# Reading a minibinder interface on an excisionase family protein

The surface this binder covers has two parts: a helix and its tail, where alanines, leucines and a methionine lie beside glutamates, and a largely polar loop with its flanking helices. Both belong to the target, an excisionase family DNA-binding protein from Micrococcales. The binder is a helical miniprotein of 91 residues. All structures and binding effects described here are inferred by computation, not measured.

Target sequence: MTVEPATPAYPHGSDAEMARDALKVLRRAVDSHTDPRQPVEMTVADGGHLEMPGPAAELMIRILGKMAAGQGVTVIPMNAELSTQQAADLLNVSRPYLVRLLESGQIEFRKVGTHRRVMAESLYDYKRRALVAQKDAADELSALGQEMGLI

Starting binder: MSAKEKLEALKQRFLRALRTYVLSIPFKGGDMDPDRMDERMAEAVNRPDGEKEFVELADIVLENSSNPEALKPKLELVKAIYRKLKELEAQ

A model of the two together, with the target as the first chain:
Amino acid sequence: MTVEPATPAYPHGSDAEMARDALKVLRRAVDSHTDPRQPVEMTVADGGHLEMPGPAAELMIRILGKMAAGQGVTVIPMNAELSTQQAADLLNVSRPYLVRLLESGQIEFRKVGTHRRVMAESLYDYKRRALVAQKDAADELSALGQEMGLI
Amino acid sequence: MSAKEKLEALKQRFLRALRTYVLSIPFKGGDMDPDRMDERMAEAVNRPDGEKEFVELADIVLENSSNPEALKPKLELVKAIYRKLKELEAQ
């Protein structure tokens, strides 16, 4: 069940403008819902009808927002397995540091032969925990600053 | 608690918060080793003449973060805490 990350998609030509227009429409449709799980109904130009699951519509809004800003986008499934270099690149850290996160149990991995396969869902769970830890640490530094009369 | 014990407690609180903060910063680029940066910053805190190195390390952390403007006020506070701890040690 190893899934390779998709190649980044970059906007070109009028793609950023098209993404901005599509974002306005999709955001309006999603914002009209009282339940974020409610599907978004769409009709394509040839008359085809589809229902987009609410979670997929939210993801599309994020994709369109990045493209509207001229940014490339990559989508990585939660069941994907990454090389240690791919995982390190996603965290913007050195590969040795990433390996220490794996060996300390902070990010799940499995071995395939001599290689480590990093679980993408666990990597993103780690990122969420790091954001919380960052806020808590910043609050403690502020508390120290107040106790010491610096702020 | 003695003045020396209170100072050591403040230093350990700072080191713990600093470690967590540095290890959680979203960096730009793939060559950053947050453990190494934390280790060097901690060594500078524990050394009597470490200010130049500590300030340089804090600046490296700031410049390699994905959003330096957002982090700058907190890293300036970090430097101020460092300097205050050194002032208290000299008393």

Each variant makes one replacement in the reference, meaning the best binder so far, and is compared with it.

## 1. Gly30 to Glu

What happens when a glycine in the binder's loop after helix 1 becomes acidic?

Predicted binding is stronger, and this variant becomes the reference. Gly30 only grazes target Asn92, Val93 and Ser94, and Glu30 is similarly peripheral, near target Ser94 and Pro96. Nearby, however, binder Phe27 gains a backbone hydrogen bond with target Ser94 and contact with target Tyr97, while binder Lys28 hydrogen-bonds to target Asn92. Replacing flexible glycine may favor a better-fitting loop shape.

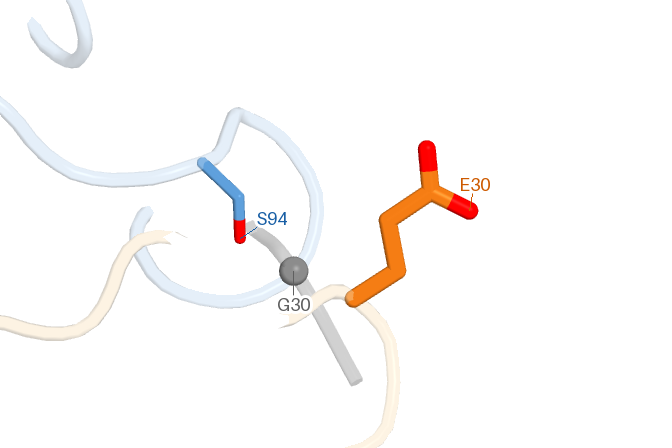
Gly30 to Glu near target Ser94, with the old binder laid onto the new pose, the old residue gray, the new one orange and the target blue. Throughout, dashed lines are the polar contacts of just the one model drawn; only those that persist from model to model count as bonds in the text.

## 2. Leu18 to Trp

How does a large aromatic ring fare at this position in binder helix 1?

The modelled interface deteriorates, so Leu18 stays. Either side chain merely brushes target Leu141, so the added bulk buys no packing. Binder Lys74 also stops resting against target Ala138 and Leu141, suggesting that tryptophan disturbs the surrounding helices.

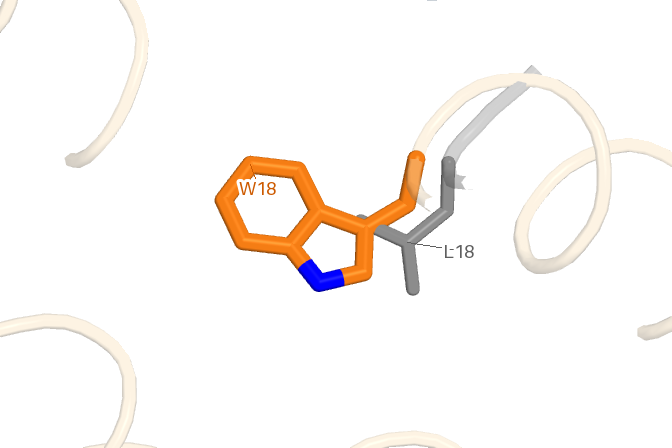
Leu18 to Trp, with no target residue close enough to be drawn.

## 3. Lys28 to Arg

Does it matter which positive side chain occupies this binder loop position?

Predicted binding is about the same, and the reference keeps Lys28. Lysine hydrogen-bonds to target Asn92 and lies against it and Val93, whereas arginine only skims target Val93 and Ser94. The contacts do not explain why this loss is tolerated.

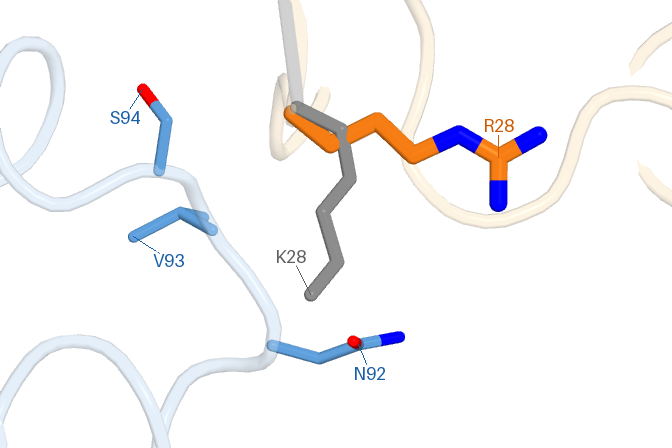
Lys28 to Arg beside target Asn92, Val93 and Ser94.

## 4. Thr20 to Lys

What follows when a short polar residue in binder helix 1 becomes long and positive?

The modelled interface improves, and Lys20 joins Glu30 in the reference. Threonine sits against target Ala133 and Ala137; lysine instead forms a salt bridge with target Glu140, which binder Arg13 relinquishes. In the loop, binder Lys28 gains a salt bridge with target Asp89, and binder Phe27 a backbone hydrogen bond with target Asn92. The benefit may come from both the new charge pairing and the adjusted loop.

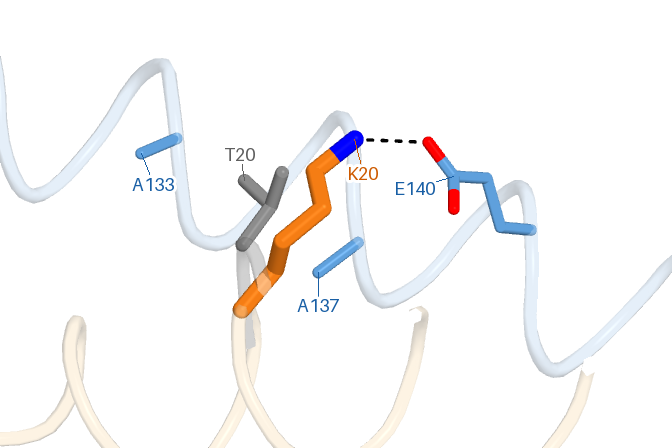
Thr20 to Lys with target Ala133, Ala137 and Glu140.

## 5. Phe27 to Tyr

What does adding a hydroxyl to this ring in the binder loop do?

The modelled interface holds roughly level, so Phe27 remains. The backbone hydrogen bond moves from target Asn92 to Ser94, and the tyrosine leans on target Tyr97. Binder Lys20 and Lys28 lose their salt bridges, but binder Arg13 regains target Glu140. These exchanges appear to balance.

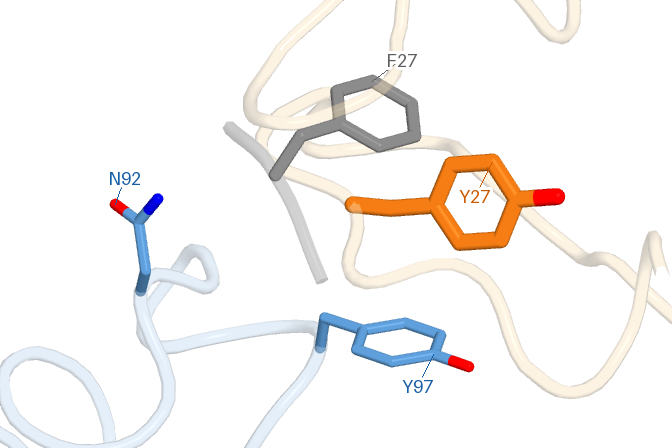
Phe27 to Tyr with target Asn92 and Tyr97.

## 6. Lys74 to Phe

How does the design respond to an aromatic ring in place of this lysine in binder helix 4?

Predicted binding is weaker, and Lys74 is retained. Both side chains contact target Ala138 and Leu141, but only lysine hydrogen-bonds to target Ser142. The site seems to suit a nonpolar stem with a polar tip, although salt bridges lost elsewhere may contribute.

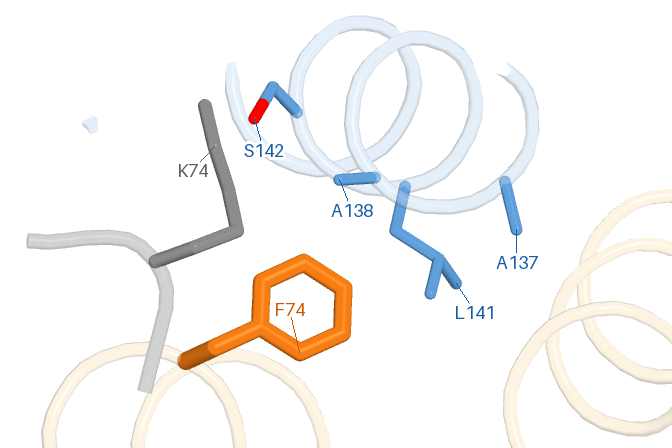
Lys74 to Phe with target Ala137, Ala138, Leu141 and Ser142.

## 7. Ile81 to Ser

What if a branched hydrophobic residue in binder helix 4 becomes small and polar?

The modelled interface deteriorates sharply, leaving Ile81 in place. Isoleucine nestles among target Leu141, Leu144, Gly145, Met148 and Leu150, while serine hardly reaches this patch. The likely cost is poorly covered hydrophobic surface, which a short side chain bearing a hydroxyl cannot bury.

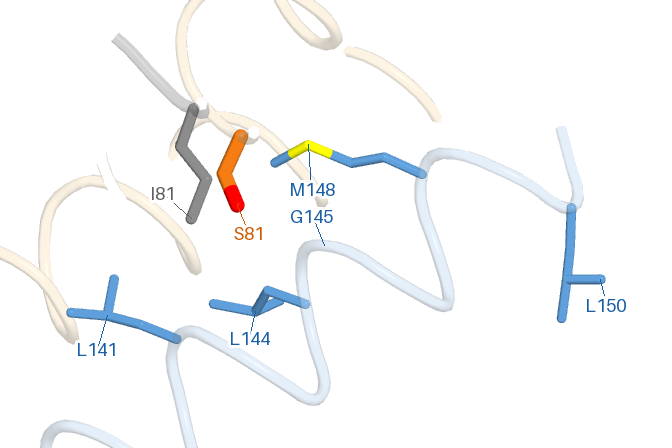
Ile81 to Ser with target Leu141, Leu144, Gly145, Met148 and Leu150.

## 8. Leu23 to Gly

What comes of removing a side chain near the end of binder helix 1?

Predicted binding is far weaker, so the reference keeps Leu23. Leucine and glycine each make only glancing contact with target Tyr97, which cannot account for the drop. Neighboring binder Ser24 loses its contact with target Ala133 and its backbone hydrogen bond to target Gln134, so glycine may loosen the helix end.

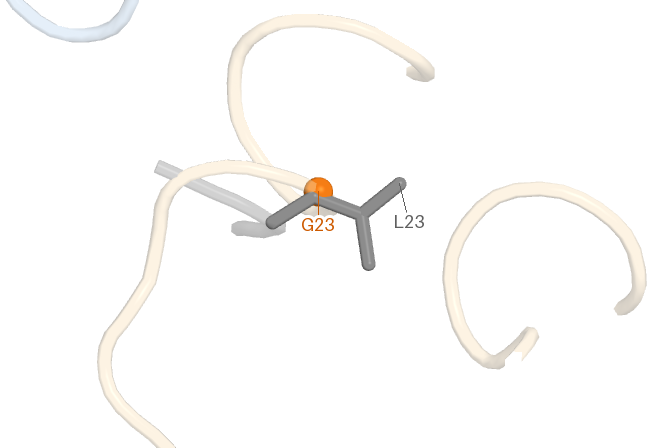
Leu23 to Gly, with no target residue near enough to show.

## 9. Lys74 to Leu

How does an aliphatic replacement fare where phenylalanine was tried in binder helix 4?

The result is weaker predicted binding, and Lys74 stays. Leucine preserves the packing against target Ala138 and Leu141 but cannot hydrogen-bond to target Ser142. Binder Tyr21 also loses contact with target Ala138 and Leu141. With two different nonpolar replacements falling short, lysine's polar tip probably matters.

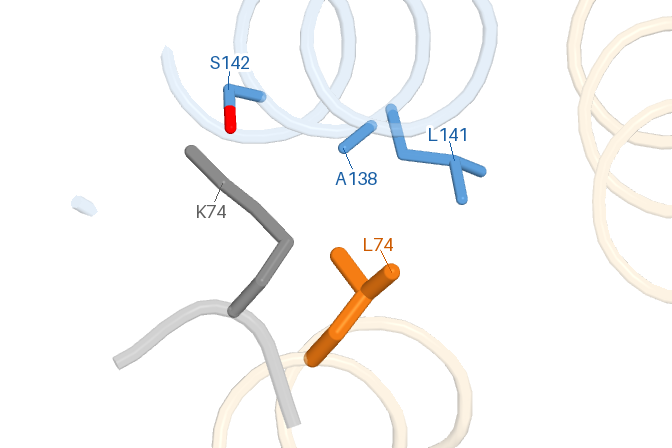
Lys74 to Leu with target Ala138, Leu141 and Ser142.

## 10. Ser24 to Thr

What difference does an extra methyl group make at the end of binder helix 1?

The modelled interface deteriorates, and Ser24 is kept. Threonine maintains serine's contacts with target Ala133 and Gln134, including the backbone hydrogen bond, and adds target Ala130. Yet binder Lys20 and Lys28 lose their salt bridges, and binder Phe27 its bond to target Asn92. The branched side chain may nudge the binder into a less favorable position.

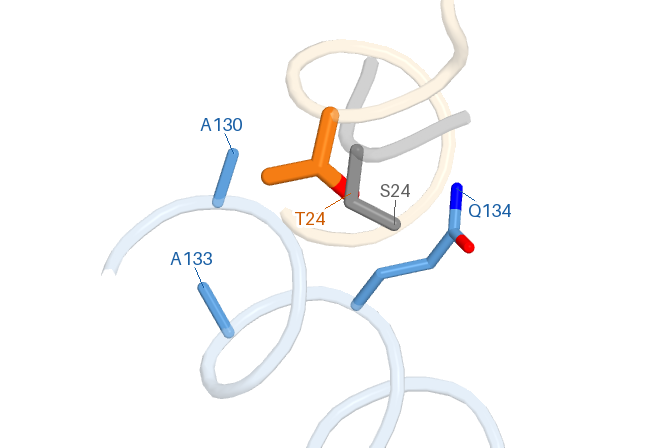
Ser24 to Thr with target Ala130, Ala133 and Gln134.

## 11. Leu23 to Phe

What happens when this leucine in binder helix 1 gives way to something larger?

Predicted binding becomes much weaker, so Leu23 remains. Like leucine, phenylalanine scarcely meets target Tyr97, and direct contacts again offer no explanation. Since both glycine and phenylalanine are costly, leucine's size and shape may help position the helix and adjoining loop.

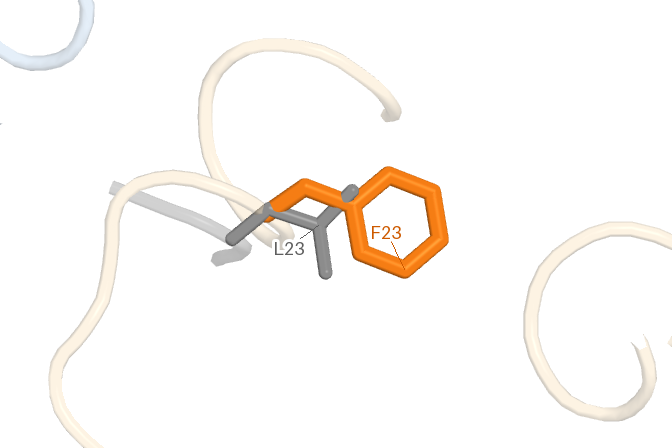
Leu23 to Phe, with no target residue within drawing range.

## 12. Asp35 to Asn

What is the effect of removing a charge from binder helix 2 while keeping the shape?

The modelled interface deteriorates, and the reference retains Asp35. Aspartate rests against target Tyr97 and forms a salt bridge with target Arg100, whereas asparagine makes no consistent target contact. The negative charge is probably what holds this residue against the target.

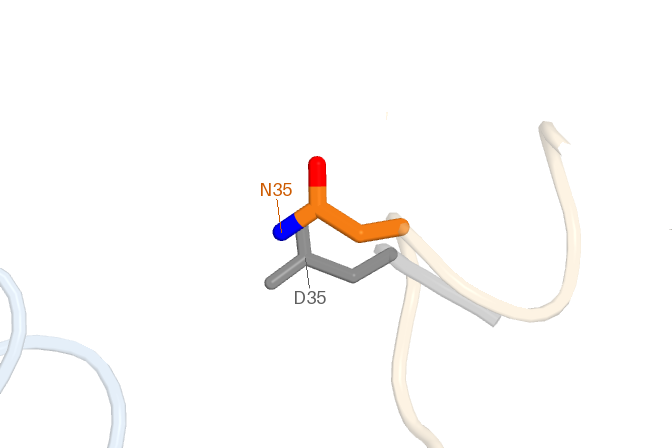
Asp35 to Asn, with the old binder laid onto the new pose and no target residue close enough to be drawn.

## 13. Lys28 to Arg alongside Lys20

How does this loop replacement fare now that the binder carries Lys20?

This time predicted binding is weaker, so Lys28 stays. In the current reference it forms a salt bridge with target Asp89 and lies along target Asn92, Val93 and Ser94. Arginine loses the bridge and only brushes that loop. The reference for variant 3 lacked this bridge, which may explain why the same replacement was neutral there.

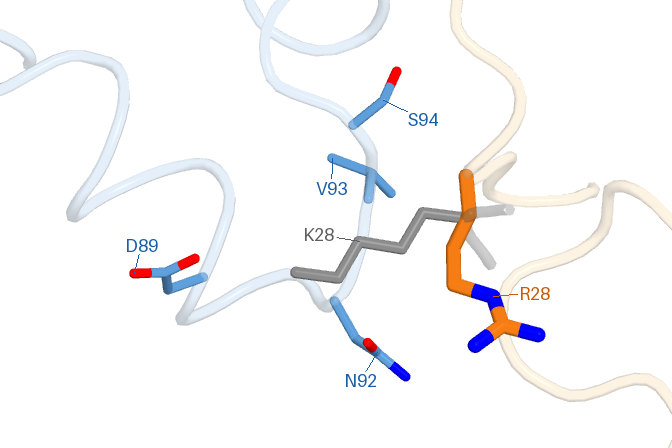
Lys28 to Arg with target Asp89, Asn92, Val93 and Ser94.

## 14. Phe27 to Ser

What if the binder loop trades its aromatic ring for a small polar group?

The modelled interface deteriorates greatly, and Phe27 is retained. The backbone hydrogen bond shifts from target Asn92 to Ser94, but tyrosine makes the same shift without penalty. The missing ring is therefore the likelier cause: it may support the loop, and in some variants it meets target Tyr97.

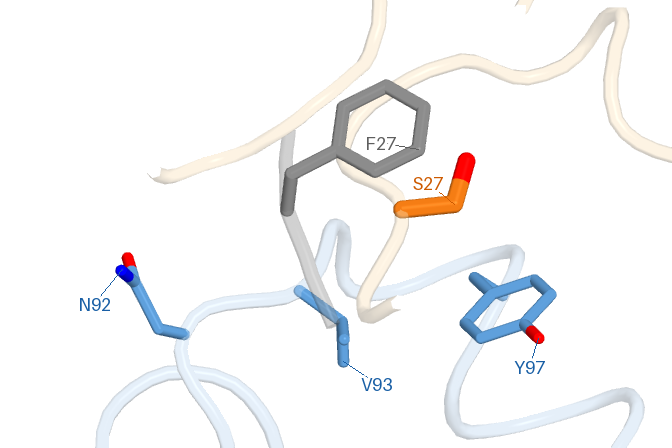
Phe27 to Ser with target Asn92, Val93 and Tyr97.

## 15. Arg13 to Met

How does a long nonpolar side chain compare with arginine in binder helix 1?

Methionine gives weaker predicted binding, so Arg13 stays. A salt bridge with target Glu147 is exchanged for packing against target Leu144, and contacts around binder Ser24 and Phe27 rearrange. The hydrophobic contact apparently does not repay the lost charge pair.

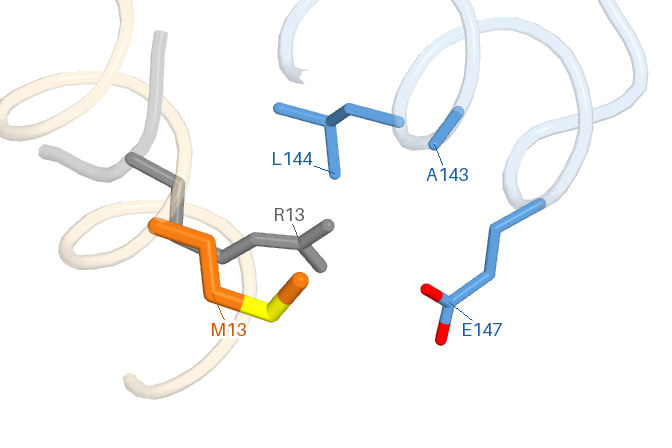
Arg13 to Met with target Ala143, Leu144 and Glu147.

## What this target wants from a binder

The best design carries Gly30 to Glu and Thr20 to Lys, and its predicted binding is far stronger than that of the starting binder.

Final binder: MSAKEKLEALKQRFLRALRKYVLSIPFKGEDMDPDRMDERMAEAVNRPDGEKEFVELADIVLENSSNPEALKPKLELVKAIYRKLKELEAQ

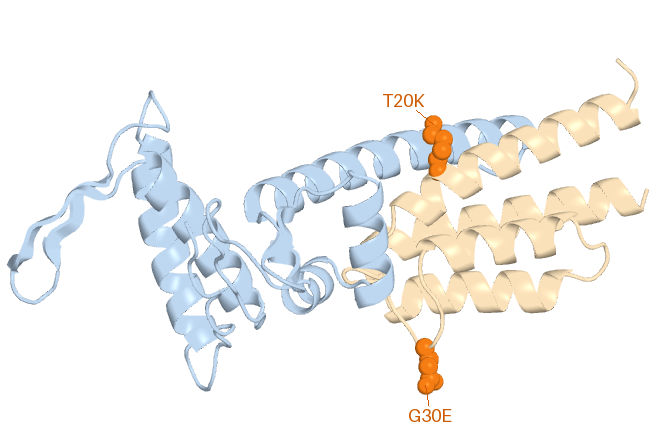
The final complex, with the target pale blue, the binder pale orange and the replaced binder side chains, Lys20 and Glu30, as orange spheres.

The predictions favor hydrophobic cover for the target patch around Leu141, Leu144, Met148 and Leu150. Binder Ile81 is central, supported by Phe14, Tyr21, Leu77, Val78 and Leu85, which were not varied.

Around that patch, they favor complementary polar groups: binder Arg13 for target Glu147, binder Lys20 for target Glu140, and binder Lys74 for target Ser142. On the other part of the site, they favor binder Lys28 for target Asp89 and binder Asp35 for target Arg100.

In and near the binder loop, the models prefer leucine at 23, serine over threonine at 24, an aromatic ring at 27 and glutamate over glycine at 30. They disfavor serine at binder positions 27 and 81, bulky rings at 18 and 23, and loss of charge at 13, 35 and 74. As binder Leu23 shows, a residue with little target contact can still matter greatly to predicted binding.